# Fitting a nanobody to the loops of a DUF1349 protein

This site on a DUF1349 domain-containing protein posed a mixed chemical problem. Built almost entirely from loops, it placed acidic side chains beside methionine, phenylalanine and prolines, so a binder had to cover greasy surface without stranding charges away from water.

Target sequence: MIPEVAGLPPLEWTSSPGHASYDQTEGTLTLTAAPGVDWTNDSLGGEAQHGATALGFRAPSAFSLSARVLVSSPRTTFDAGVLALWADSEHWAKLCFEYSPQGEAMVVSVVTNQYSDDSNGPVWTAPWVYLRVSRVGPAWAFHSSADGREWSFVRLFRLDTEKPVHVGFMSQAPMGDSCEARFDSIEFSETSPENLRDGS

Starting nanobody: DVQLQASGGGSVQAGGSLRLSCVASQNDSGMYSAGWYRQVPGSQRERVALIYRSFILYAGSVEGRFTISRDNAKNSIYLQMNNLKPEDSAVYYCRALHASGYWGQGTQVTVSS

Here is the predicted structure of the unmutated complex.
Amino acid sequence: MIPEVAGLPPLEWTSSPGHASYDQTEGTLTLTAAPGVDWTNDSLGGEAQHGATALGFRAPSAFSLSARVLVSSPRTTFDAGVLALWADSEHWAKLCFEYSPQGEAMVVSVVTNQYSDDSNGPVWTAPWVYLRVSRVGPAWAFHSSADGREWSFVRLFRLDTEKPVHVGFMSQAPMGDSCEARFDSIEFSETSPENLRDGS
Amino acid sequence: DVQLQASGGGSVQAGGSLRLSCVASQNDSGMYSAGWYRQVPGSQRERVALIYRSFILYAGSVEGRFTISRDNAKNSIYLQMNNLKPEDSAVYYCRALHASGYWGQGTQVTVSS
Repeated sequence: MIPEVAGLPPLEWTSSPGHASYDQTEGTLTLTAAPGVDWTNDSLGGEAQHGATALGFRAPSAFSLSARVLVSSPRTTFDAGVLALWADSEHWAKLCFEYSPQGEAMVVSVVTNQYSDDSNGPVWTAPWVYLRVSRVGPAWAFHSSADGREWSFVRLFRLDTEKPVHVGFMSQAPMGDSCEARFDSIEFSETSPENLRDGS
Repeated sequence: DVQLQASGGGSVQAGGSLRLSCVASQNDSGMYSAGWYRQVPGSQRERVALIYRSFILYAGSVEGRFTISRDNAKNSIYLQMNNLKPEDSAVYYCRALHASGYWGQGTQVTVSS
């Protein structure tokens, strides 16, 4: 049974059913990735993969969704807790709290219109990060934050599709047996940020 | 599901080399993240090497001595094992992580002192 998360529309999996639980007392959503799952449309010519699944809802015409993301130790390269956007295998995006090949946690974003456009943010030393996805007119925006109040701009982009887009939560374990991603301090509103670059 | 067949094991003196092969019966998405594991009787299987796209992970105990490679045309992965030590003796298995319910048949590696 798919958990109901307070303050969110009814959730559904973007593809195959995954593993999710919700602690109503703590307001914590936990997703556990299956072995080897990812989303990638490798720009270097590797085979595309969409074995990971997101738990989300159809994105409203304007919204902001944020959460504090923590990934349980131990982590394998590319383990991540993710705020995700999914329309189909050629149009998706993800904002990840990801473990790098150098063994460092980072905010990483990927925007896919046929091929994936990967971008690494700075190394992150705290065990968690706040991530935010917003819909701004015809576009989507990613932000990150140390405290959930002052938001740093990450990306503004389009998904080149007319298909409905789902926004939600995901865990990935591209090179590991499992990844447990925890999402709390979940906030959702049907309003967009007024300014993308002033910290609001 | 992907069917995996590992081969190339055998007996060798310490300091020697072996090359293991693993072929999948189907050329499909089950080989995205694939690698080699080993098990000594009475212990859990441990990851030895894993390859995903252009990224490779090795166990610390084999780094610098073992090399994983992949040949997508043959739907195969390989493990070149150099400077073998008695501690490397184990049954070696190959695995495609995405097809996680099925291990390849193991191949015995025995390294004598």

All structures and outcomes here were predicted rather than measured, and real binding may differ. Numbering runs sequentially along each chain, not by an antibody scheme. Each mutant was made from the template, meaning the best design up to that point.

## CDR contacts around target P174 and M175

Y52F/L97I changed two binder residues that met at target M175. Y52 also hydrogen-bonded to target D38 and lay against D38, F78 and P174, while L97 covered target P35, G36 and G176. Given this pair, predicted binding was greatly diminished, and no reliable pose emerged. Losing the tyrosine hydroxyl may have hurt, though isoleucine's branching could also have contributed.

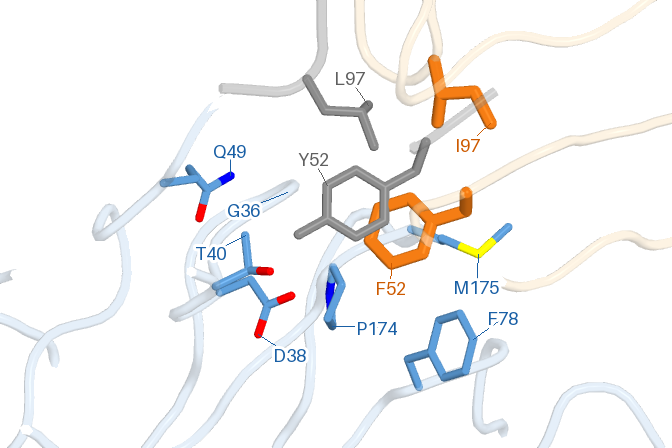
Y52F/L97I near target G36, D38, F78 and M175, with old side chains gray, new ones orange and target residues blue. The close-ups each come from a single predicted structure, whose polar contacts are dashed; the text goes by what most predictions agree on, which may be fewer bonds.

Y32D/S33Y altered CDR1, where Y32 rested along target E47, A48 and Q49, bonding to the A48 backbone, and S33 hydrogen-bonded to the backbone of target P174. For this mutant, the modelled interface bound far worse. The nanobody could not be placed with confidence. Plausibly, aspartate was repelled by target E47, or tyrosine overfilled the serine's space.

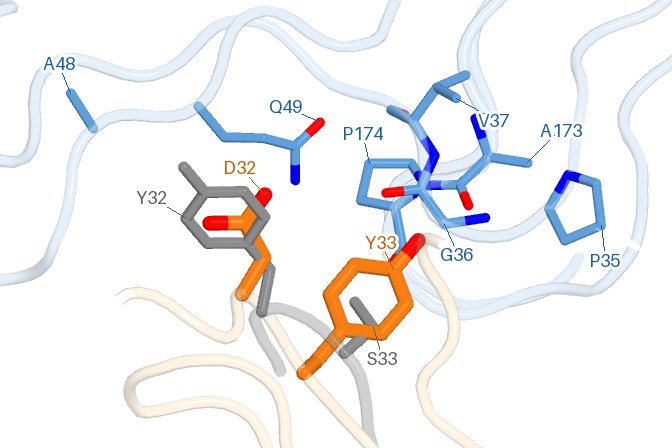
Y32D/S33Y laid onto the template's pose, near target A48, Q49 and P174.

In L57E/S100G, the CDR2 leucine had contacted target T77 and M175, while the CDR3 serine had no steady partner. With these mutations, computed binding came out stronger than the template's, and both were kept. E57 hydrogen-bonded to target T77 and still leaned on M175, suggesting that glutamate suited this partly polar edge, although S100G may have shared the credit. Binder R53 gained packing against target T40, and Y32 let go of target E47 and A48.

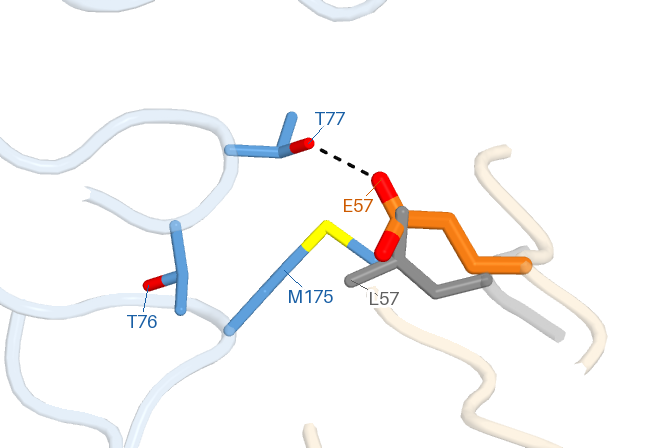
L57E beside target T76, T77 and M175.

## CDR2 between target F78 and the acidic loop

R53F/F55D replaced an arginine that hydrogen-bonded to target T40 and salt-bridged D42, and a phenylalanine resting on target F78. Given these changes, expected binding fell sharply. There was no trustworthy pose to inspect, but a carboxylate facing an aromatic patch would probably be costly to strip of water.

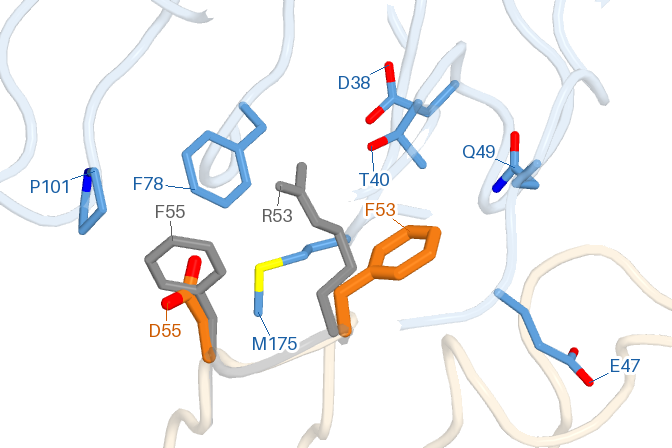
R53F/F55D superimposed on the template's pose, near target D38, T40 and F78.

F55L/H98R exchanged that same ring against target F78, plus a CDR3 histidine that grazed target P35, G36 and Q49. This interface was predicted to bind better, and the mutant became the template. L55 reached target F78, P101 and M175, R98 settled against target G36 and Q49, and Y32 regained target E47. Leucine may have fitted the hydrophobic patch more snugly, but neither mutation was tested alone.

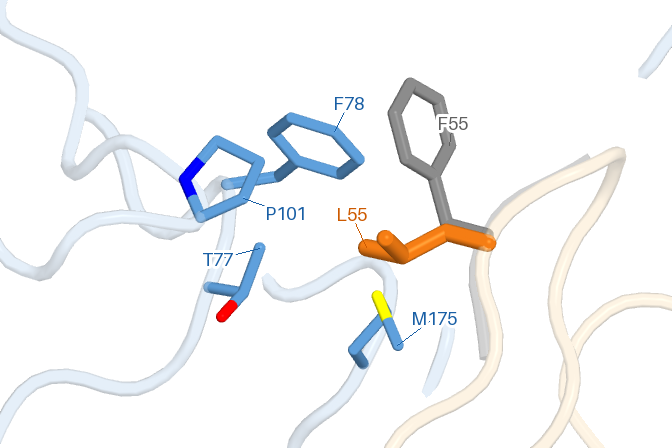
F55L among target T77, F78, P101 and M175.

R53K/R95V changed the binder arginines paired with target D42 and D177, respectively. With both replaced, predicted binding came out weaker than the template's. K53 kept the hydrogen bond to target T40 and touched D42 without a salt bridge, while V95 made no lasting contact. Leaving target D177 unpaired was one likely cost.

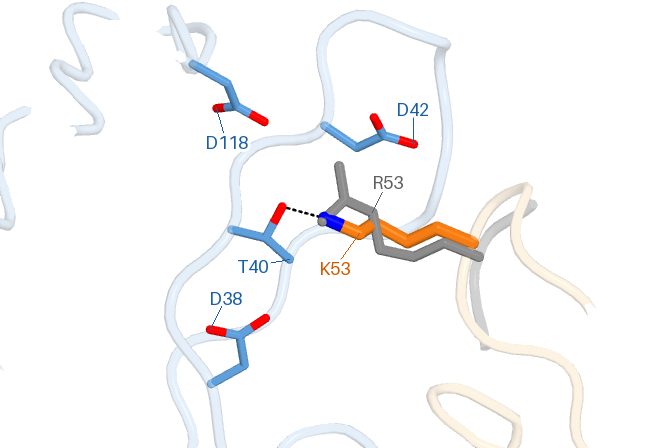
R53K near target D38, T40, D42 and D118.

## CDR1 and its neighbours

S33N/Y52F altered the binder's hydrogen-bonding groups: S33 engaged the target P174 backbone, and Y52 now engaged target Q49 as well as D38. Given this combination, modelled binding was much diminished, with no dependable pose. Phenylalanine cannot make the hydroxyl's bonds, though the larger residue at 33 was an equally possible cause.

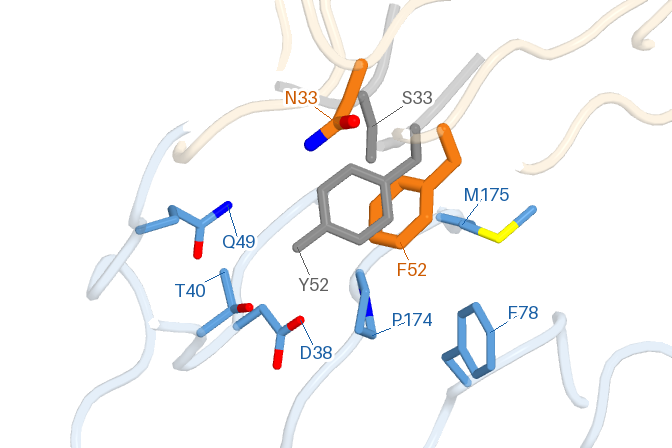
S33N/Y52F near target D38, Q49, P174 and M175.

S33W/Y52N enlarged the serine beside target P174 and removed the ring lying against target D38, F78, P174 and M175. For this mutant, the computed interface bound far worse, and its geometry was uncertain. Crowding at 33 and lost aromatic packing at 52 were both reasonable suspects.

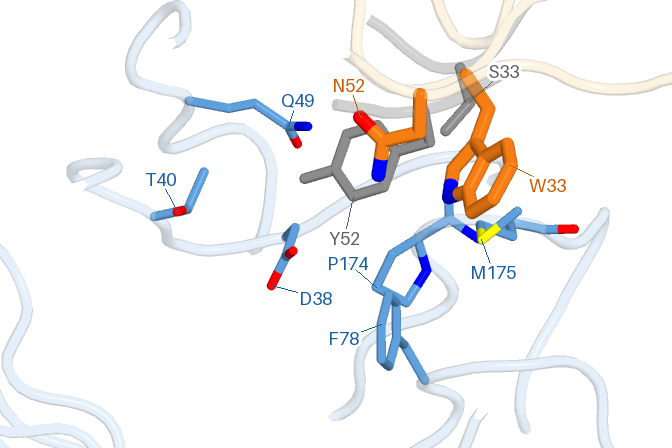
S33W/Y52N overlaid on the template's pose, near target D38, F78 and P174.

A34M/G101S changed positions in CDR1 and CDR3 that had no persistent target contact. With this pair, predicted binding came out stronger, and both were carried forward. M34 still made no steady contact, and S101 only brushed target P35. However, binder M31 now lay against target E47 and Q49, its backbone bonding to Q49. Meanwhile Y32 lost target E47, and L97 and R98 lost target G36. The benefit may have come indirectly, through repositioned loops.

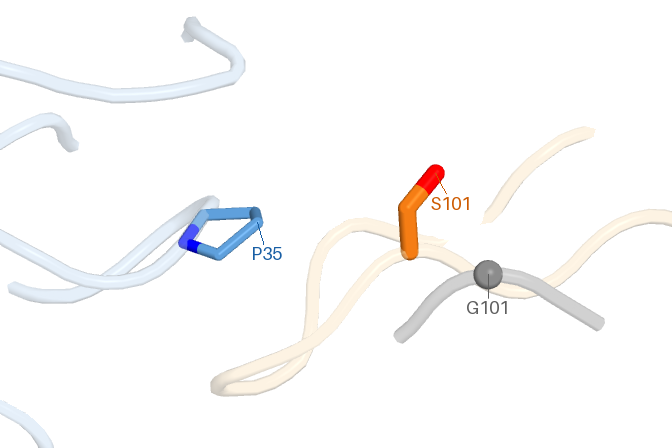
G101S beside target P35.

## CDR3 between target P35 and D177

L55Y/L97H put polar rings in place of two leucines: L55 against target F78, P101 and M175, and L97 against target P35, M175 and G176. Given these swaps, expected binding was diminished. Y55 retained only target F78, while H97 kept target P35 and G176 and hydrogen-bonded to D177. Both had left target M175, a loss the new bond apparently did not repay.

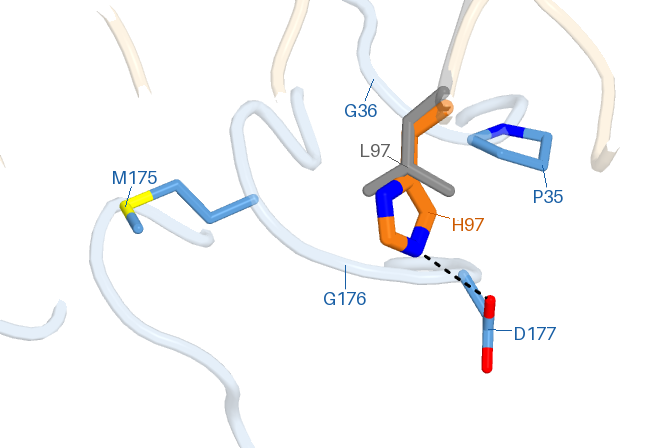
L97H near target P35, M175, G176 and D177.

S33N/R98K changed the serine bonded to target P174 and an arginine that by now only skimmed target P35. The resulting interface was predicted to bind far worse. N33 and K98 preserved those contacts, so the immediate surroundings did not explain the drop. Binder M31 lost its hold on target E47 and Q49, perhaps reflecting a displaced CDR1.

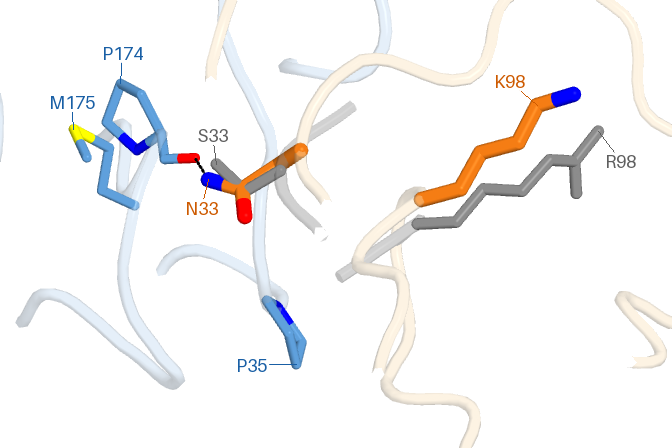
S33N/R98K with target P35, P174 and M175.

R95P/R98G removed the arginine salt-bridged to target D177 and the one glancing off target P35. With these mutations, computed binding came out far weaker than the template's. G98 made a backbone hydrogen bond with target P35, but P95 had no stable partner, and binder M31, Y32 and L97 each lost packing. The missing salt bridge probably mattered, and proline may also have distorted the base of CDR3.

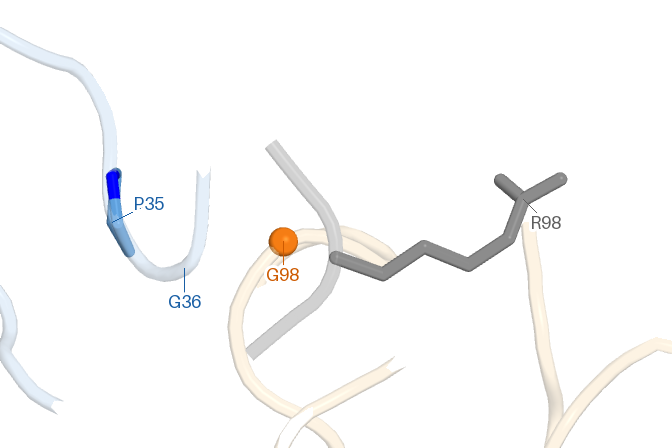
R98G beside target P35 and G36.

## The acidic loop and the rim

In R53F/L97I, the arginine had been salt-bridged to target D38 and D42 and hydrogen-bonded to T40, while the leucine covered target P35, M175 and G176. Given this pair, modelled binding dropped steeply. F53 lay across target T40, D42, G46 and E47, and I97 touched only target P35 and G36. A nonpolar ring among acids and the retreat from target M175 could each have been responsible.

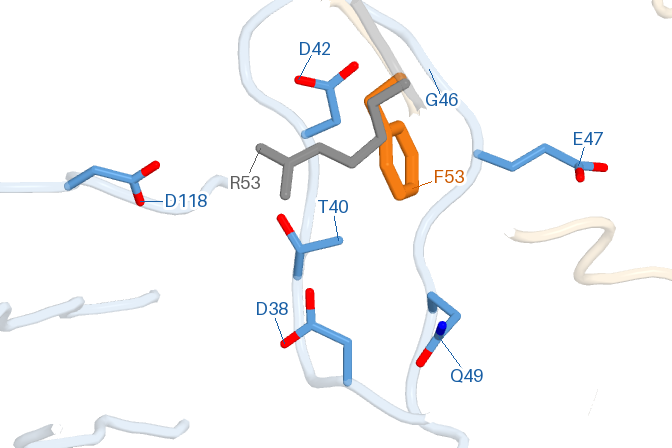
R53F among target D38, T40, D42 and E47.

R53S/L55I shortened that same arginine and rebranched the leucine on target F78, P101 and M175. For this mutant, the interface was predicted to bind about the same, so the template stayed. S53 scarcely reached target D42, and I55 kept target F78 and M175. The binder's G30 and M31 backbones gained hydrogen bonds to target E47 and A48. Either these changes compensated, or the arginine's salt bridges were worth less than they looked, as is common near solvent.

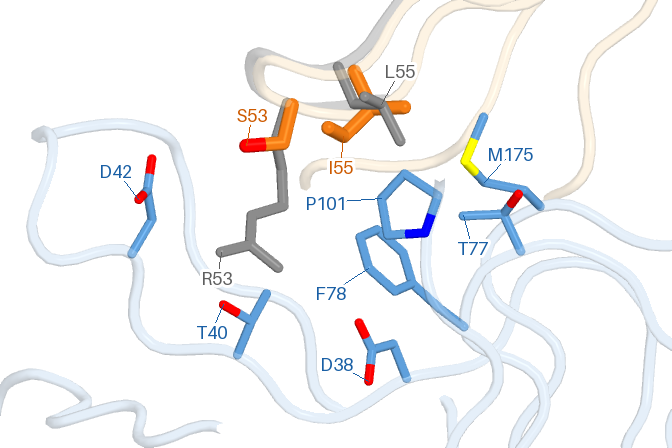
R53S/L55I near target D42, F78, P101 and M175.

S33I/S54G replaced the serine bonded to target P174 and another in marginal contact with target L44. With both changed, predicted binding came out much weaker. I33 pressed against target G36, P174 and M175 without the hydrogen bond, and G54 had no regular contact. Binder Y52 lost packing on target D38, as did L97 on target M175, suggesting that isoleucine had crowded its neighbours.

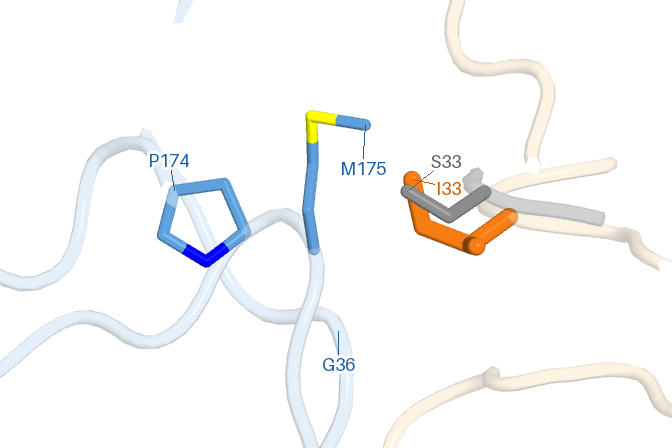
S33I beside target G36, P174 and M175.

D28K/L97N reversed a charge at the fringe of target E47 and swapped the leucine on target P35, M175 and G176 for an amide. Given these mutations, expected binding was greatly reduced. K28 found no steady partner. N97 kept target P35 and bonded to the G176 backbone but lost M175, again pointing to hydrophobic coverage, although D28K could not be ruled out.

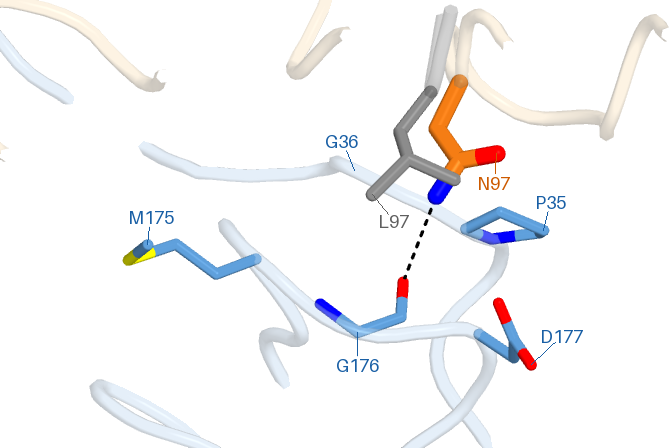
L97N near target P35, M175, G176 and D177.

## The whole interface

The best design carried A34M/F55L/L57E/H98R/S100G/G101S. It was predicted to bind far better than the starting nanobody, with a confidently modelled interface.

Final sequence: DVQLQASGGGSVQAGGSLRLSCVASQNDSGMYSMGWYRQVPGSQRERVALIYRSLIEYAGSVEGRFTISRDNAKNSIYLQMNNLKPEDSAVYYCRALRAGSYWGQGTQVTVSS

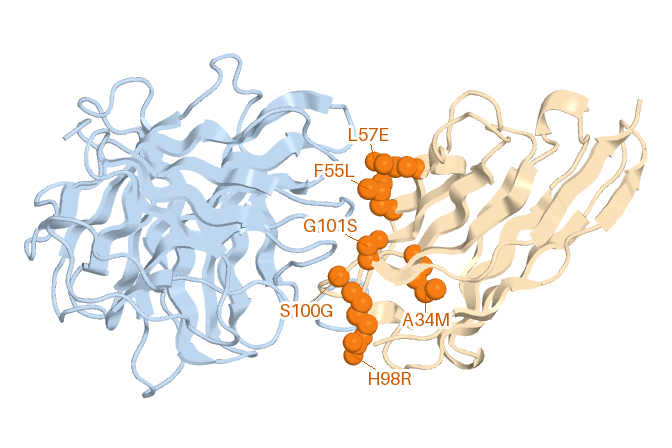
The final complex, with the target pale blue, the binder pale orange and side chains that differ from the start as orange spheres.

The predictions favored surrounding target M175 with binder L50, Y52, L55, E57 and L97. That meant an aliphatic side chain at 55, leucine at 97, and glutamate at 57 to reach target T77. They also favored specific polar partners: a small serine at 33 for the target P174 backbone, tyrosine at 52 for target D38, and arginine at 95 for target D177. At the edges, binder M31 and Y32 covered target Q49, and the A99 and G100 backbones bonded to target P35. Position 53 accepted arginine or, alongside L55I, serine.

Because mutations came in pairs, individual preferences remained inferences. On that basis, the predictions argued against enlarging binder residue 33, replacing Y52 or R95, placing phenylalanine among the acids at 53, or giving up packing on target M175 for a polar group at 55 or 97.